A helical minibinder against an Hsp90 activator homologue domain from Demequina

The target is an Activator of Hsp90 ATPase homologue 1/2-like C-terminal domain-containing protein from Demequina, possibly just one domain of it: MDAVDVPDPALRGEVLNEPDGPVLRFERIVPAGPAAVWEAVTSRDGTAAWSFPLEFEPRAGGSVLFDSGEMGTISGTVVAWDPGALLEYEWGGPEGRWHVRFVIEPAGDSDGSVITFEHLSPDPHHPDYAAGWHWHLDRLEQYLAGDTPAQVPQDEHFEELQRLYSGAEG

The starting design is a three-helix binder of 63 residues: MTKEELLYYYNLLLMLTVQAIEAIKDEKEREEKKNKYENLRKNGAPVEEYFELFKEAQEIVHR

Here is the predicted structure of the unmutated complex.
Amino acid sequence: MDAVDVPDPALRGEVLNEPDGPVLRFERIVPAGPAAVWEAVTSRDGTAAWSFPLEFEPRAGGSVLFDSGEMGTISGTVVAWDPGALLEYEWGGPEGRWHVRFVIEPAGDSDGSVITFEHLSPDPHHPDYAAGWHWHLDRLEQYLAGDTPAQVPQDEHFEELQRLYSGAEG
Amino acid sequence: MTKEELLYYYNLLLMLTVQAIEAIKDEKEREEKKNKYENLRKNGAPVEEYFELFKEAQEIVHR
């Protein structure tokens, strides 16, 4: 696994055509078991370390809250809550869409997990998030590996991610 | 907000910008801001330009 010298295209997100509309999907293999991944994506401390500090009511129909500080508190709804296996939530309502899903599965021959992350949106704007999610998922992997995730992307690196995804429309 | 903060919140900023634009009641103003958003995206605009668009849309929504 670690012997591959060529960039792994599986790290990049792809926009896929699904029955309910376009989906931005990433697949990542991490060296942490499903319970650890679950804590990273559902706990306030975990989410704060790699993404946004989220607080969940732990059930379908429960709330999800994000206190952005300067931009205020944003709330949404948990769509699916299956510990260690499936997290799905949405916020932003009809005028803006943030509908995301994490599917967590044990990696078959290791102590790790396969994470499938999807940004599911009924509007055409979800592909714009690809560079940002790529960066955040890299930070999730750093967190799960026991490293300190990067707090601010370097400008050149983030611009490279933006360029990576800018041709998807062409 | 600093550039560092804007980058940290990049996906949130995009979501809030789209949300603010879609909440604009006047169809002509809403379409104008949608077009500006599309141009920023196609040009790989710096994060500061998205923040400016967010503020413009917010001001229209709260007018």

The binder's first helix lies across a largely nonpolar site that includes the target's F52, F66, M71, I74, W98 and Y129. Around it are the target's acidic E70, E95, D128 and D155, and a helix carrying F158 and Q162. The binder's second helix meets the edge near D128. Residues numbered above 63 always belong to the target, and lower-numbered ones are the binder's unless stated otherwise.

All structures and outcomes here come from computer prediction, with nothing measured in an experiment. Each step is compared with the working design, the best one up to that point.

Step 1 makes the substitutions L16F and A45K, and the predicted effect is neutral. Phenylalanine rests against the target's M71 and I74 as leucine does, so the larger ring finds no new partner. Position 45, in a loop, has no stable contact with the target either way. The starting sequence remains the working design.

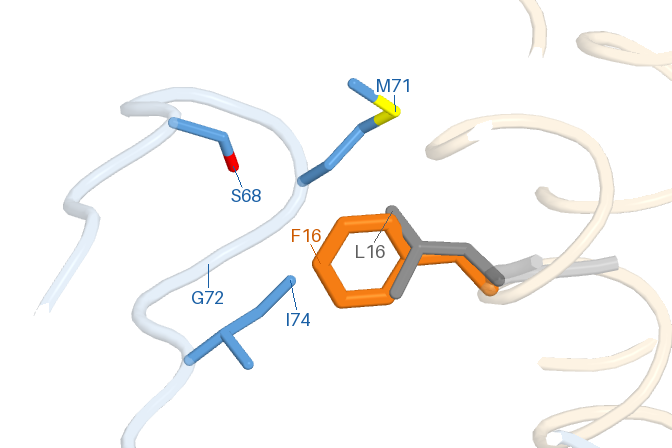
L16F beside target S68, M71, G72 and I74, with the old side chain in gray, the new one in orange and target residues in blue. Each close-up shows one of several predicted models, with close polar atoms joined by dashes; the text counts only contacts that most of the models share.

Step 2 tries Q19I and Y37E, which leave the modelled interaction about the same. Residue 19 moves its packing from the target's G92 to G96. Glutamate at 37 gives up the tyrosine's contact with H125 and its hydrogen bond to D128, suggesting that these are dispensable in this pose or offset elsewhere. Neither substitution is kept.

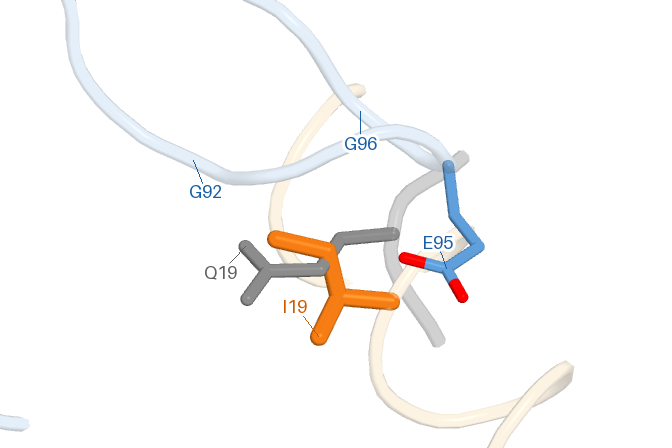
Q19I with target G92, E95 and G96.

Step 3 combines Y10K, A20L and E22Y, and the predicted effect is strongly positive. The binder shifts on the target. Y10 packed against F158 and hydrogen-bonded to Q162, whereas the lysine only grazes F158 and D155. L20 reaches E95, which alanine did not, and residue 22 leaves E95 to lay its new ring against P124. The binder's N11 also gains a hydrogen bond to H136. Trading an acid for a lysine overall plausibly suits this acidic rim, but no one substitution can take the credit. All three enter the working design.

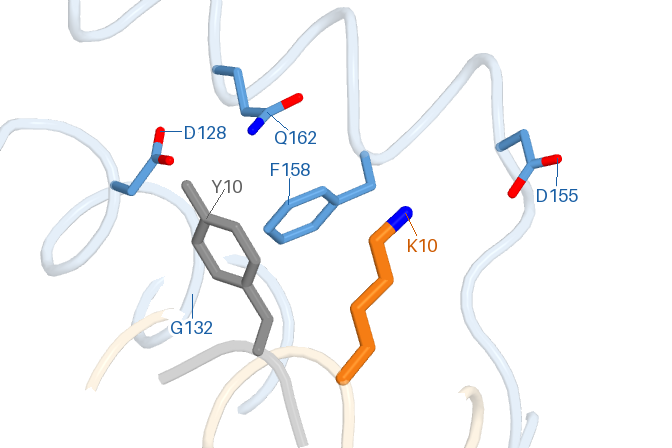
Y10K with target D128, G132, D155, F158 and Q162.

With N11P and F51Y in step 4, the modelled interaction gets stronger. Proline gives up the asparagine's hydrogen bond to H136, keeps its contact with F158 and adds W135, while the binder's M15 gains contact with G132. Proline usually strains a helix, but its compact nonpolar ring may suit these aromatic neighbours. Binder residue 51 goes from packing on E70 to only brushing E70 and M71. Their separate effects are unknown, and both are carried forward.

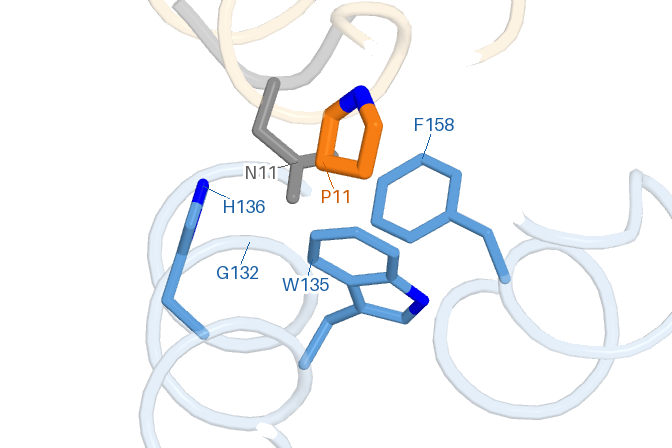
N11P with target G132, W135, H136 and F158.

Step 5 introduces L7M and L16M, with no appreciable predicted effect. Residue 7 remains at the fringe of the target's V152, P153 and D155, and M16 covers I74 and W98 as leucine does. Together with step 1, this suggests that position 16 accepts a range of sizeable nonpolar side chains. The leucines stay.

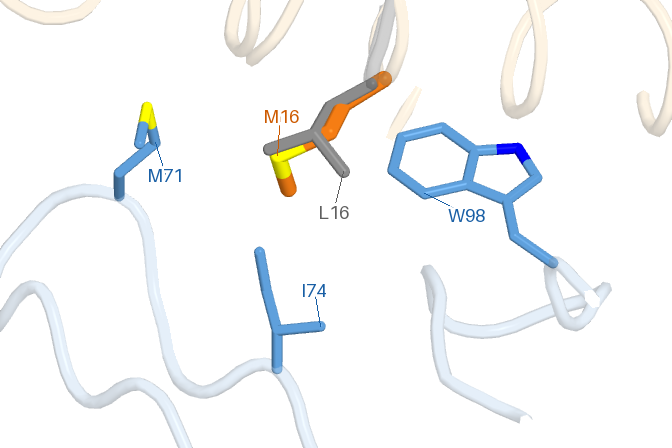
L16M with target M71, I74 and W98.

After Y8A and E38L in step 6, the modelled interaction is essentially unchanged. Residue 8 loses its packing on Q151, and residue 38 its hydrogen bond to H126. The binder's M1 also lets go of E70 and M71, while Y9 finds W135 and the backbone of the target's S51. These edge contacts appear to be interchangeable. The working design stands.

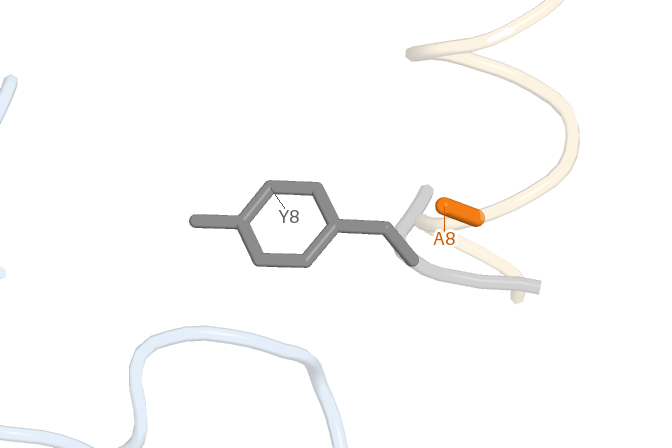
Y8A, with the old binder laid onto the new pose and no target residue near enough to draw.

Step 7 applies K10Y, L20A and Y22E, and the predicted effect is strongly negative. This reverses step 3, and the pose moves again. Y10 recovers F158 and Q162 but forfeits the salt bridge that K10 has by now formed with D155. Residues 20 and 22 lose E95 and P124, and the binder's P11 comes away from W135 and F158. The trio of K10, L20 and Y22 is thus favored in two backgrounds, and it stays.

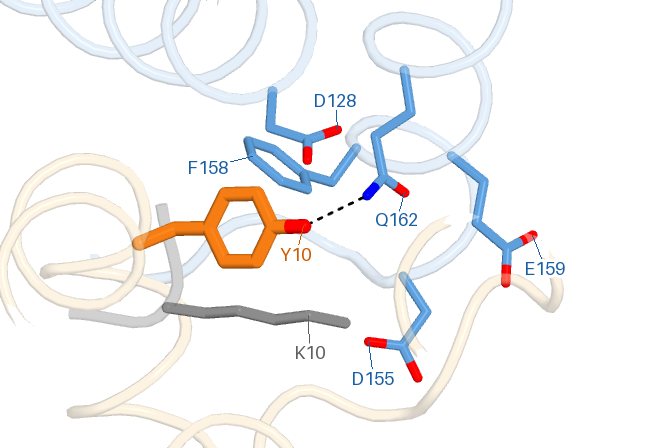
K10Y with target D128, D155, F158, E159 and Q162.

Step 8 brings L7A, L20P and Y22F, and the modelled interaction gets weaker. A7 loses what little contact leucine had, P20 still meets E95, and F22 holds P124 while adding H126. The contacts offer little explanation. A second proline in the first helix, removing another backbone hydrogen bond, is a plausible cost. The set is dropped.

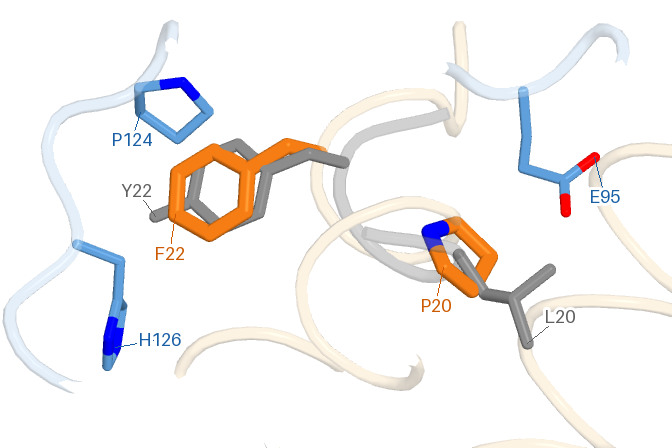
Y22F and L20P with target E95, P124 and H126.

For L14S, E38K and H62N in step 9, the prediction holds level. Leucine at 14 only skirts D128, F158 and Q162, and the smaller serine settles against F158. K38 loses the hydrogen bond to H126, again without an evident penalty, and residue 62 trades a faint contact with E95 for one with P94. None is adopted.

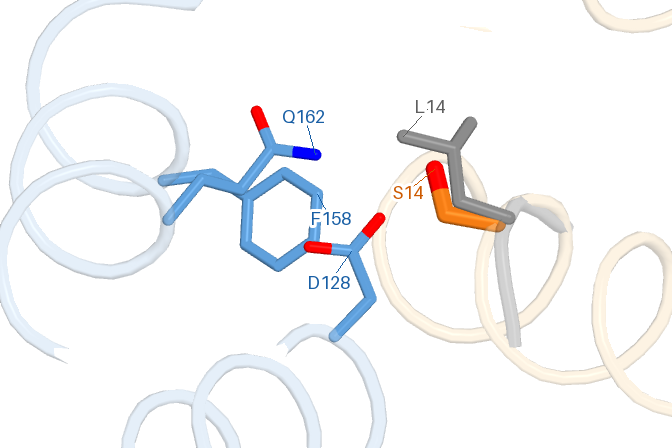
L14S with target D128, F158 and Q162.

Step 10 tests L12F, L14Y and Y37E, with a negative predicted effect. F12 keeps the target's F52, F66 and W98 and adds M71 and W91, and Y14 packs on F158, so more contacts need not mean a better design. E37 replaces a hydrogen bond to D128 with a nearby like charge. Repulsion may contribute, although Y37E was tolerated in the earlier pose of step 2, and crowding by the larger rings is also possible. The working design is retained.

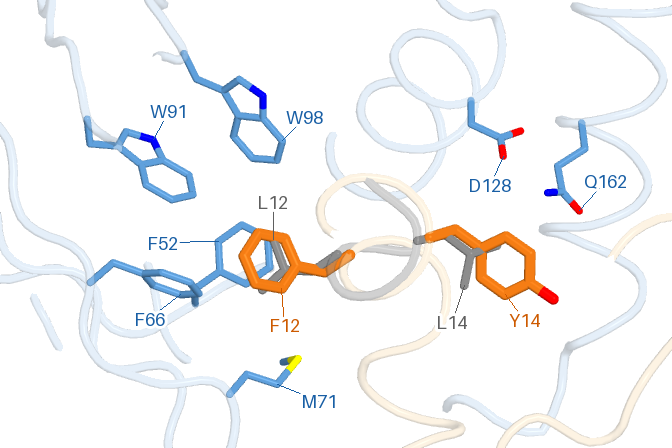
L12F and L14Y with target F52, F66, M71, W91, W98, D128 and Q162.

E4Y, E38D and Q58L make up step 11, and the modelled interaction hardly moves. Y4 just reaches V152, the shorter acid at 38 loses its hydrogen bond to H126, and residue 58 exchanges a glancing contact with M71 for packing on P94. Extra nonpolar surface at these margins seems to buy little, and the substitutions are set aside.

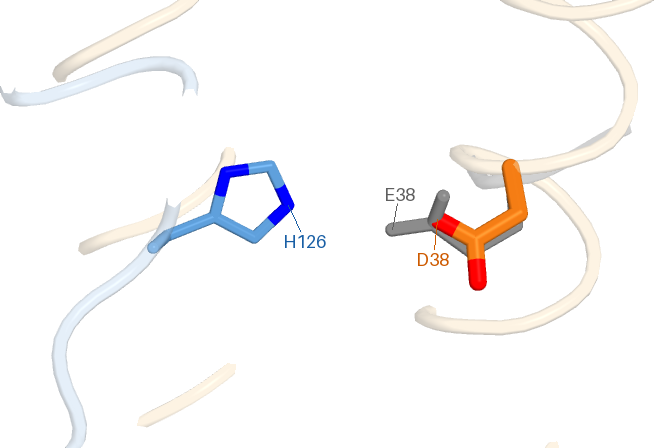
E38D with target H126.

Step 12 pairs Y50F with H62Q, and the predicted effect is positive. Residue 50 has no stable target contact before or after, and residue 62 loses its light touch on E95. The binder's Q19 also loses a hydrogen bond to the G96 backbone. The contacts do not explain the gain, which might arise within the binder's third helix, where both substitutions sit. Both join the working design.

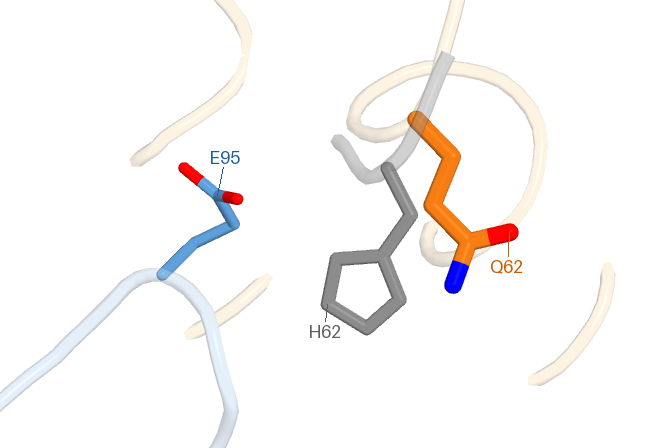
H62Q with target E95.

In step 13, L13V and M15F make the modelled interaction weaker. V13 still meets M71, and F15 has the same neighbours as methionine: W98, Y129, G132 and W133. With the partners unchanged, the cause may be shape. A rigid ring could fit this aromatic pocket less well than a flexible chain, and valine is a poorer helix former than leucine. Neither is kept.

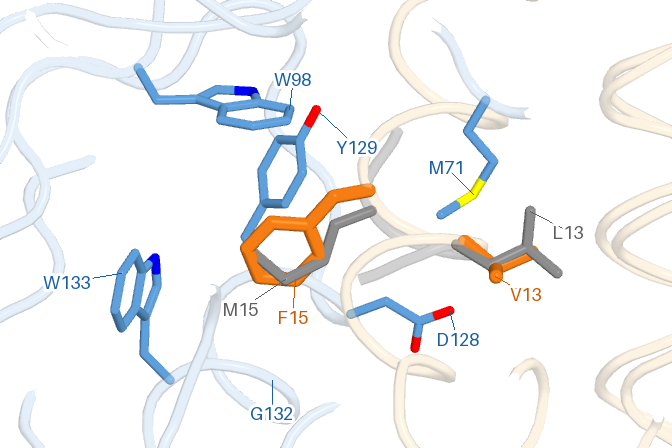
M15F and L13V with target M71, W98, D128, Y129, G132 and W133.

Step 14 substitutes L12E and V61I, and the modelled interaction becomes much weaker. Leucine at 12 sits among the target's F52, F66 and W98. Glutamate keeps F52 but abandons the other rings and hydrogen-bonds to H136, while the binder's L16 loses I74. I61 loses the valine's contact with E95. Placing a charge in a nonpolar pocket is the likeliest cost, though it is not tested alone. The pair is discarded.

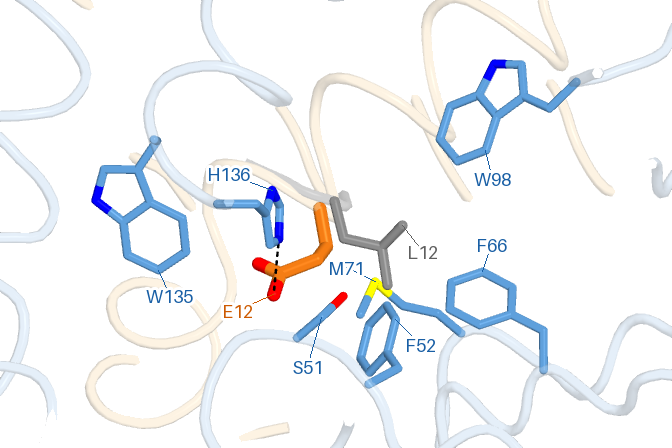
L12E with target S51, F52, F66, M71, W98, W135 and H136.

The predicted effect of step 15, Q19R with F54I, is negative. Arginine retains W98 and the main-chain hydrogen bond to Y129, but loses the glutamine's packing on G96 and its hydrogen bond to the G93 backbone. I54 no longer reaches M71, and the binder's L13 loses it too. Either a poorer fit against the glycine-rich loop or the uncovering of M71 could be responsible. Q19 and F54 remain.

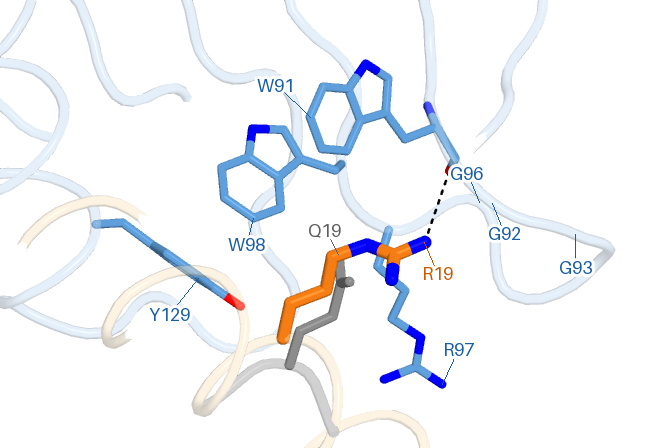
Q19R with target W91, G92, G93, G96, R97, W98 and Y129.

Step 16 makes L7E, L14W and F54M, and the predicted effect is strongly negative. E7 stays peripheral near P153, M54 preserves the M71 contact, and W14 packs on F158. The binder's R41 loses its packing on D128 and switches its hydrogen bond from S166 to Q162. Since serine at 14 was tolerated while both sets with a large ring there fare worse, bulk may disturb this corner. The working design does not change.

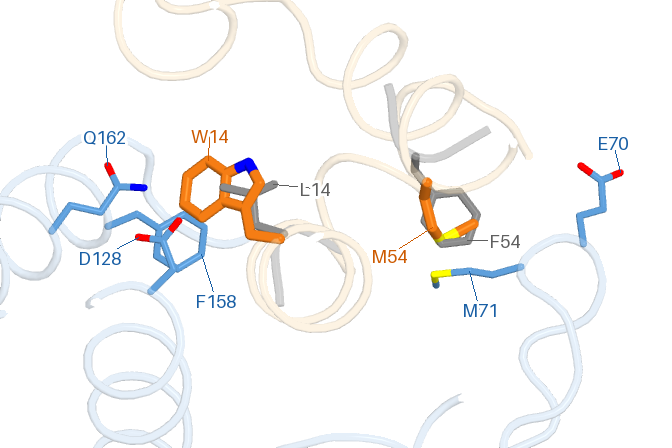
L14W and F54M with target E70, M71, D128, F158 and Q162.

With M1W and M15F in step 17, the modelled interaction weakens sharply. W1 keeps the E70 contacts and adds S68 and M71. F15 occupies the methionine's pocket and gains a main-chain hydrogen bond to Y129, but the binder's Y9 loses M71 and L16 loses I74. M15F has now appeared in two unfavorable pairs, which casts suspicion on it without isolating it. Both methionines stay.

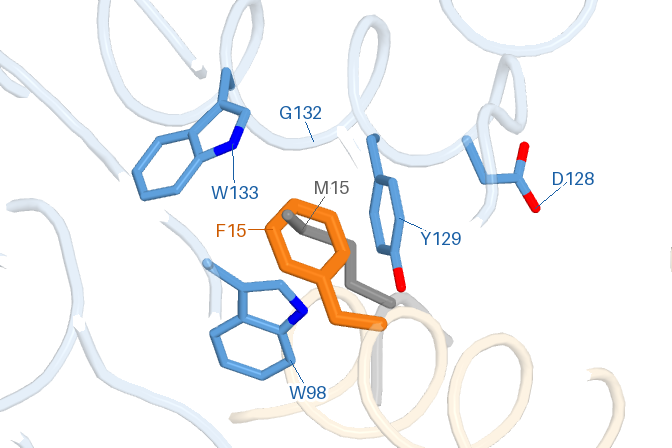
M15F with target W98, D128, Y129, G132 and W133.

Step 18 tries L13A and V18T, and the predicted effect is negative by a wide margin. Alanine scarcely reaches M71, which the binder's Y9 also loses. Threonine, similar to valine in shape but polar, keeps H126 and loses Y129. Both changes remove nonpolar packing from the first helix, and a new salt bridge from the binder's K55 to E70 does not make up for it. They are not carried forward.

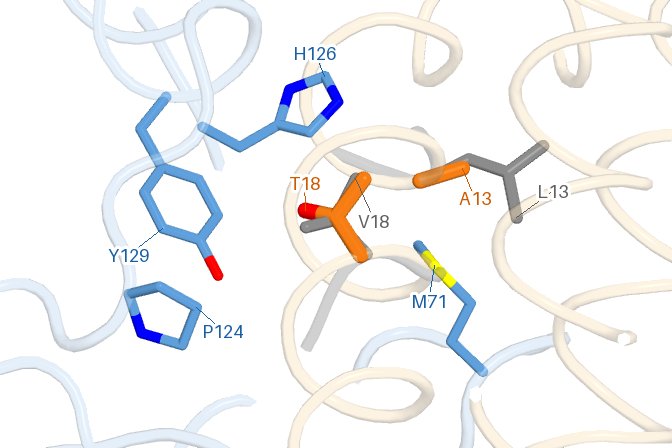
V18T and L13A with target M71, P124, H126 and Y129.

Step 19 combines Y8R and P11S, and the modelled interaction gets weaker. R8 hydrogen-bonds to Q151 where tyrosine packed against it. S11 keeps F158 but exchanges W135 for a hydrogen bond to H136, and the binder's M15 loses G132. This echoes step 4 in reverse and suggests that nonpolar packing at 11 is worth more than that bond, though Y8R may contribute. The pair is left out.

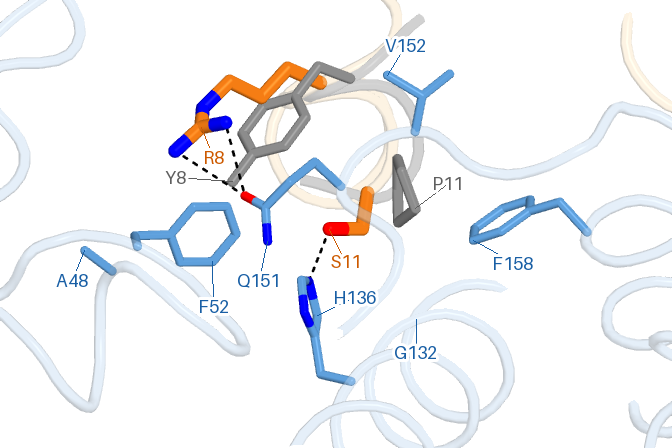
P11S and Y8R with target A48, F52, G132, H136, Q151, V152 and F158.

The best design overall is the one from step 12, carrying Y10K, N11P, A20L, E22Y, Y50F, F51Y and H62Q. Its predicted interaction is far stronger than that of the start, and the interface is modelled with confidence. Its sequence is: MTKEELLYYKPLLLMLTVQLIYAIKDEKEREEKKNKYENLRKNGAPVEEFYELFKEAQEIVQR

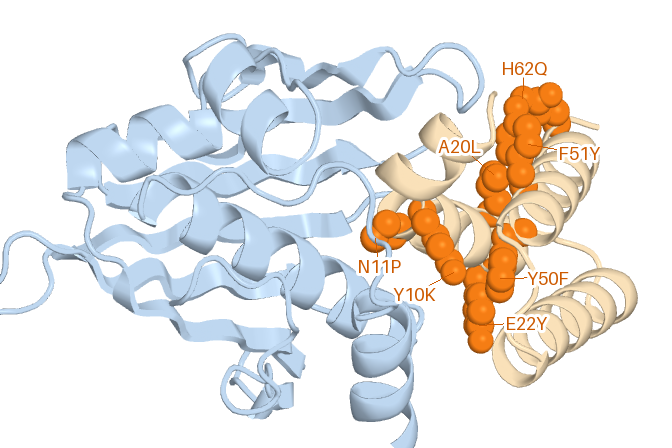
The final complex, with the target in pale blue, the binder in pale orange and side chains that differ from the start as orange spheres.

The predictions favor a binder whose first helix presents a closely fitted nonpolar face, though every inference about a single position comes from combined substitutions. They favor leucine at 12 against the target's F52, F66 and W98, leucine at 13 on M71, methionine at 15 among W98, Y129, G132 and W133, and valine at 18 against H126 and Y129. Position 16 accepts leucine, methionine or phenylalanine over I74, and proline at 11 fits against W135 and F158.

Around that core, the models favor K10, L20 and Y22 together, with the lysine finally pairing with E159 and the tyrosine lying on P124 and H126. Q19 hydrogen-bonds to the G93 backbone, Y37 and R41 engage D128, and F54 helps cover M71. F50 and Q62 are favored as a pair without direct contacts, while positions 4, 38, 45 and 58 look permissive.

The predictions argue against a charge at 12, large rings at 14 or 15, smaller side chains at 13, polar ones at 11 or 18, arginine at 19, proline at 20, and an acid held close to D128. Throughout, they favor preserving the fit of the core over adding bulk or extra hydrogen bonds at its edges.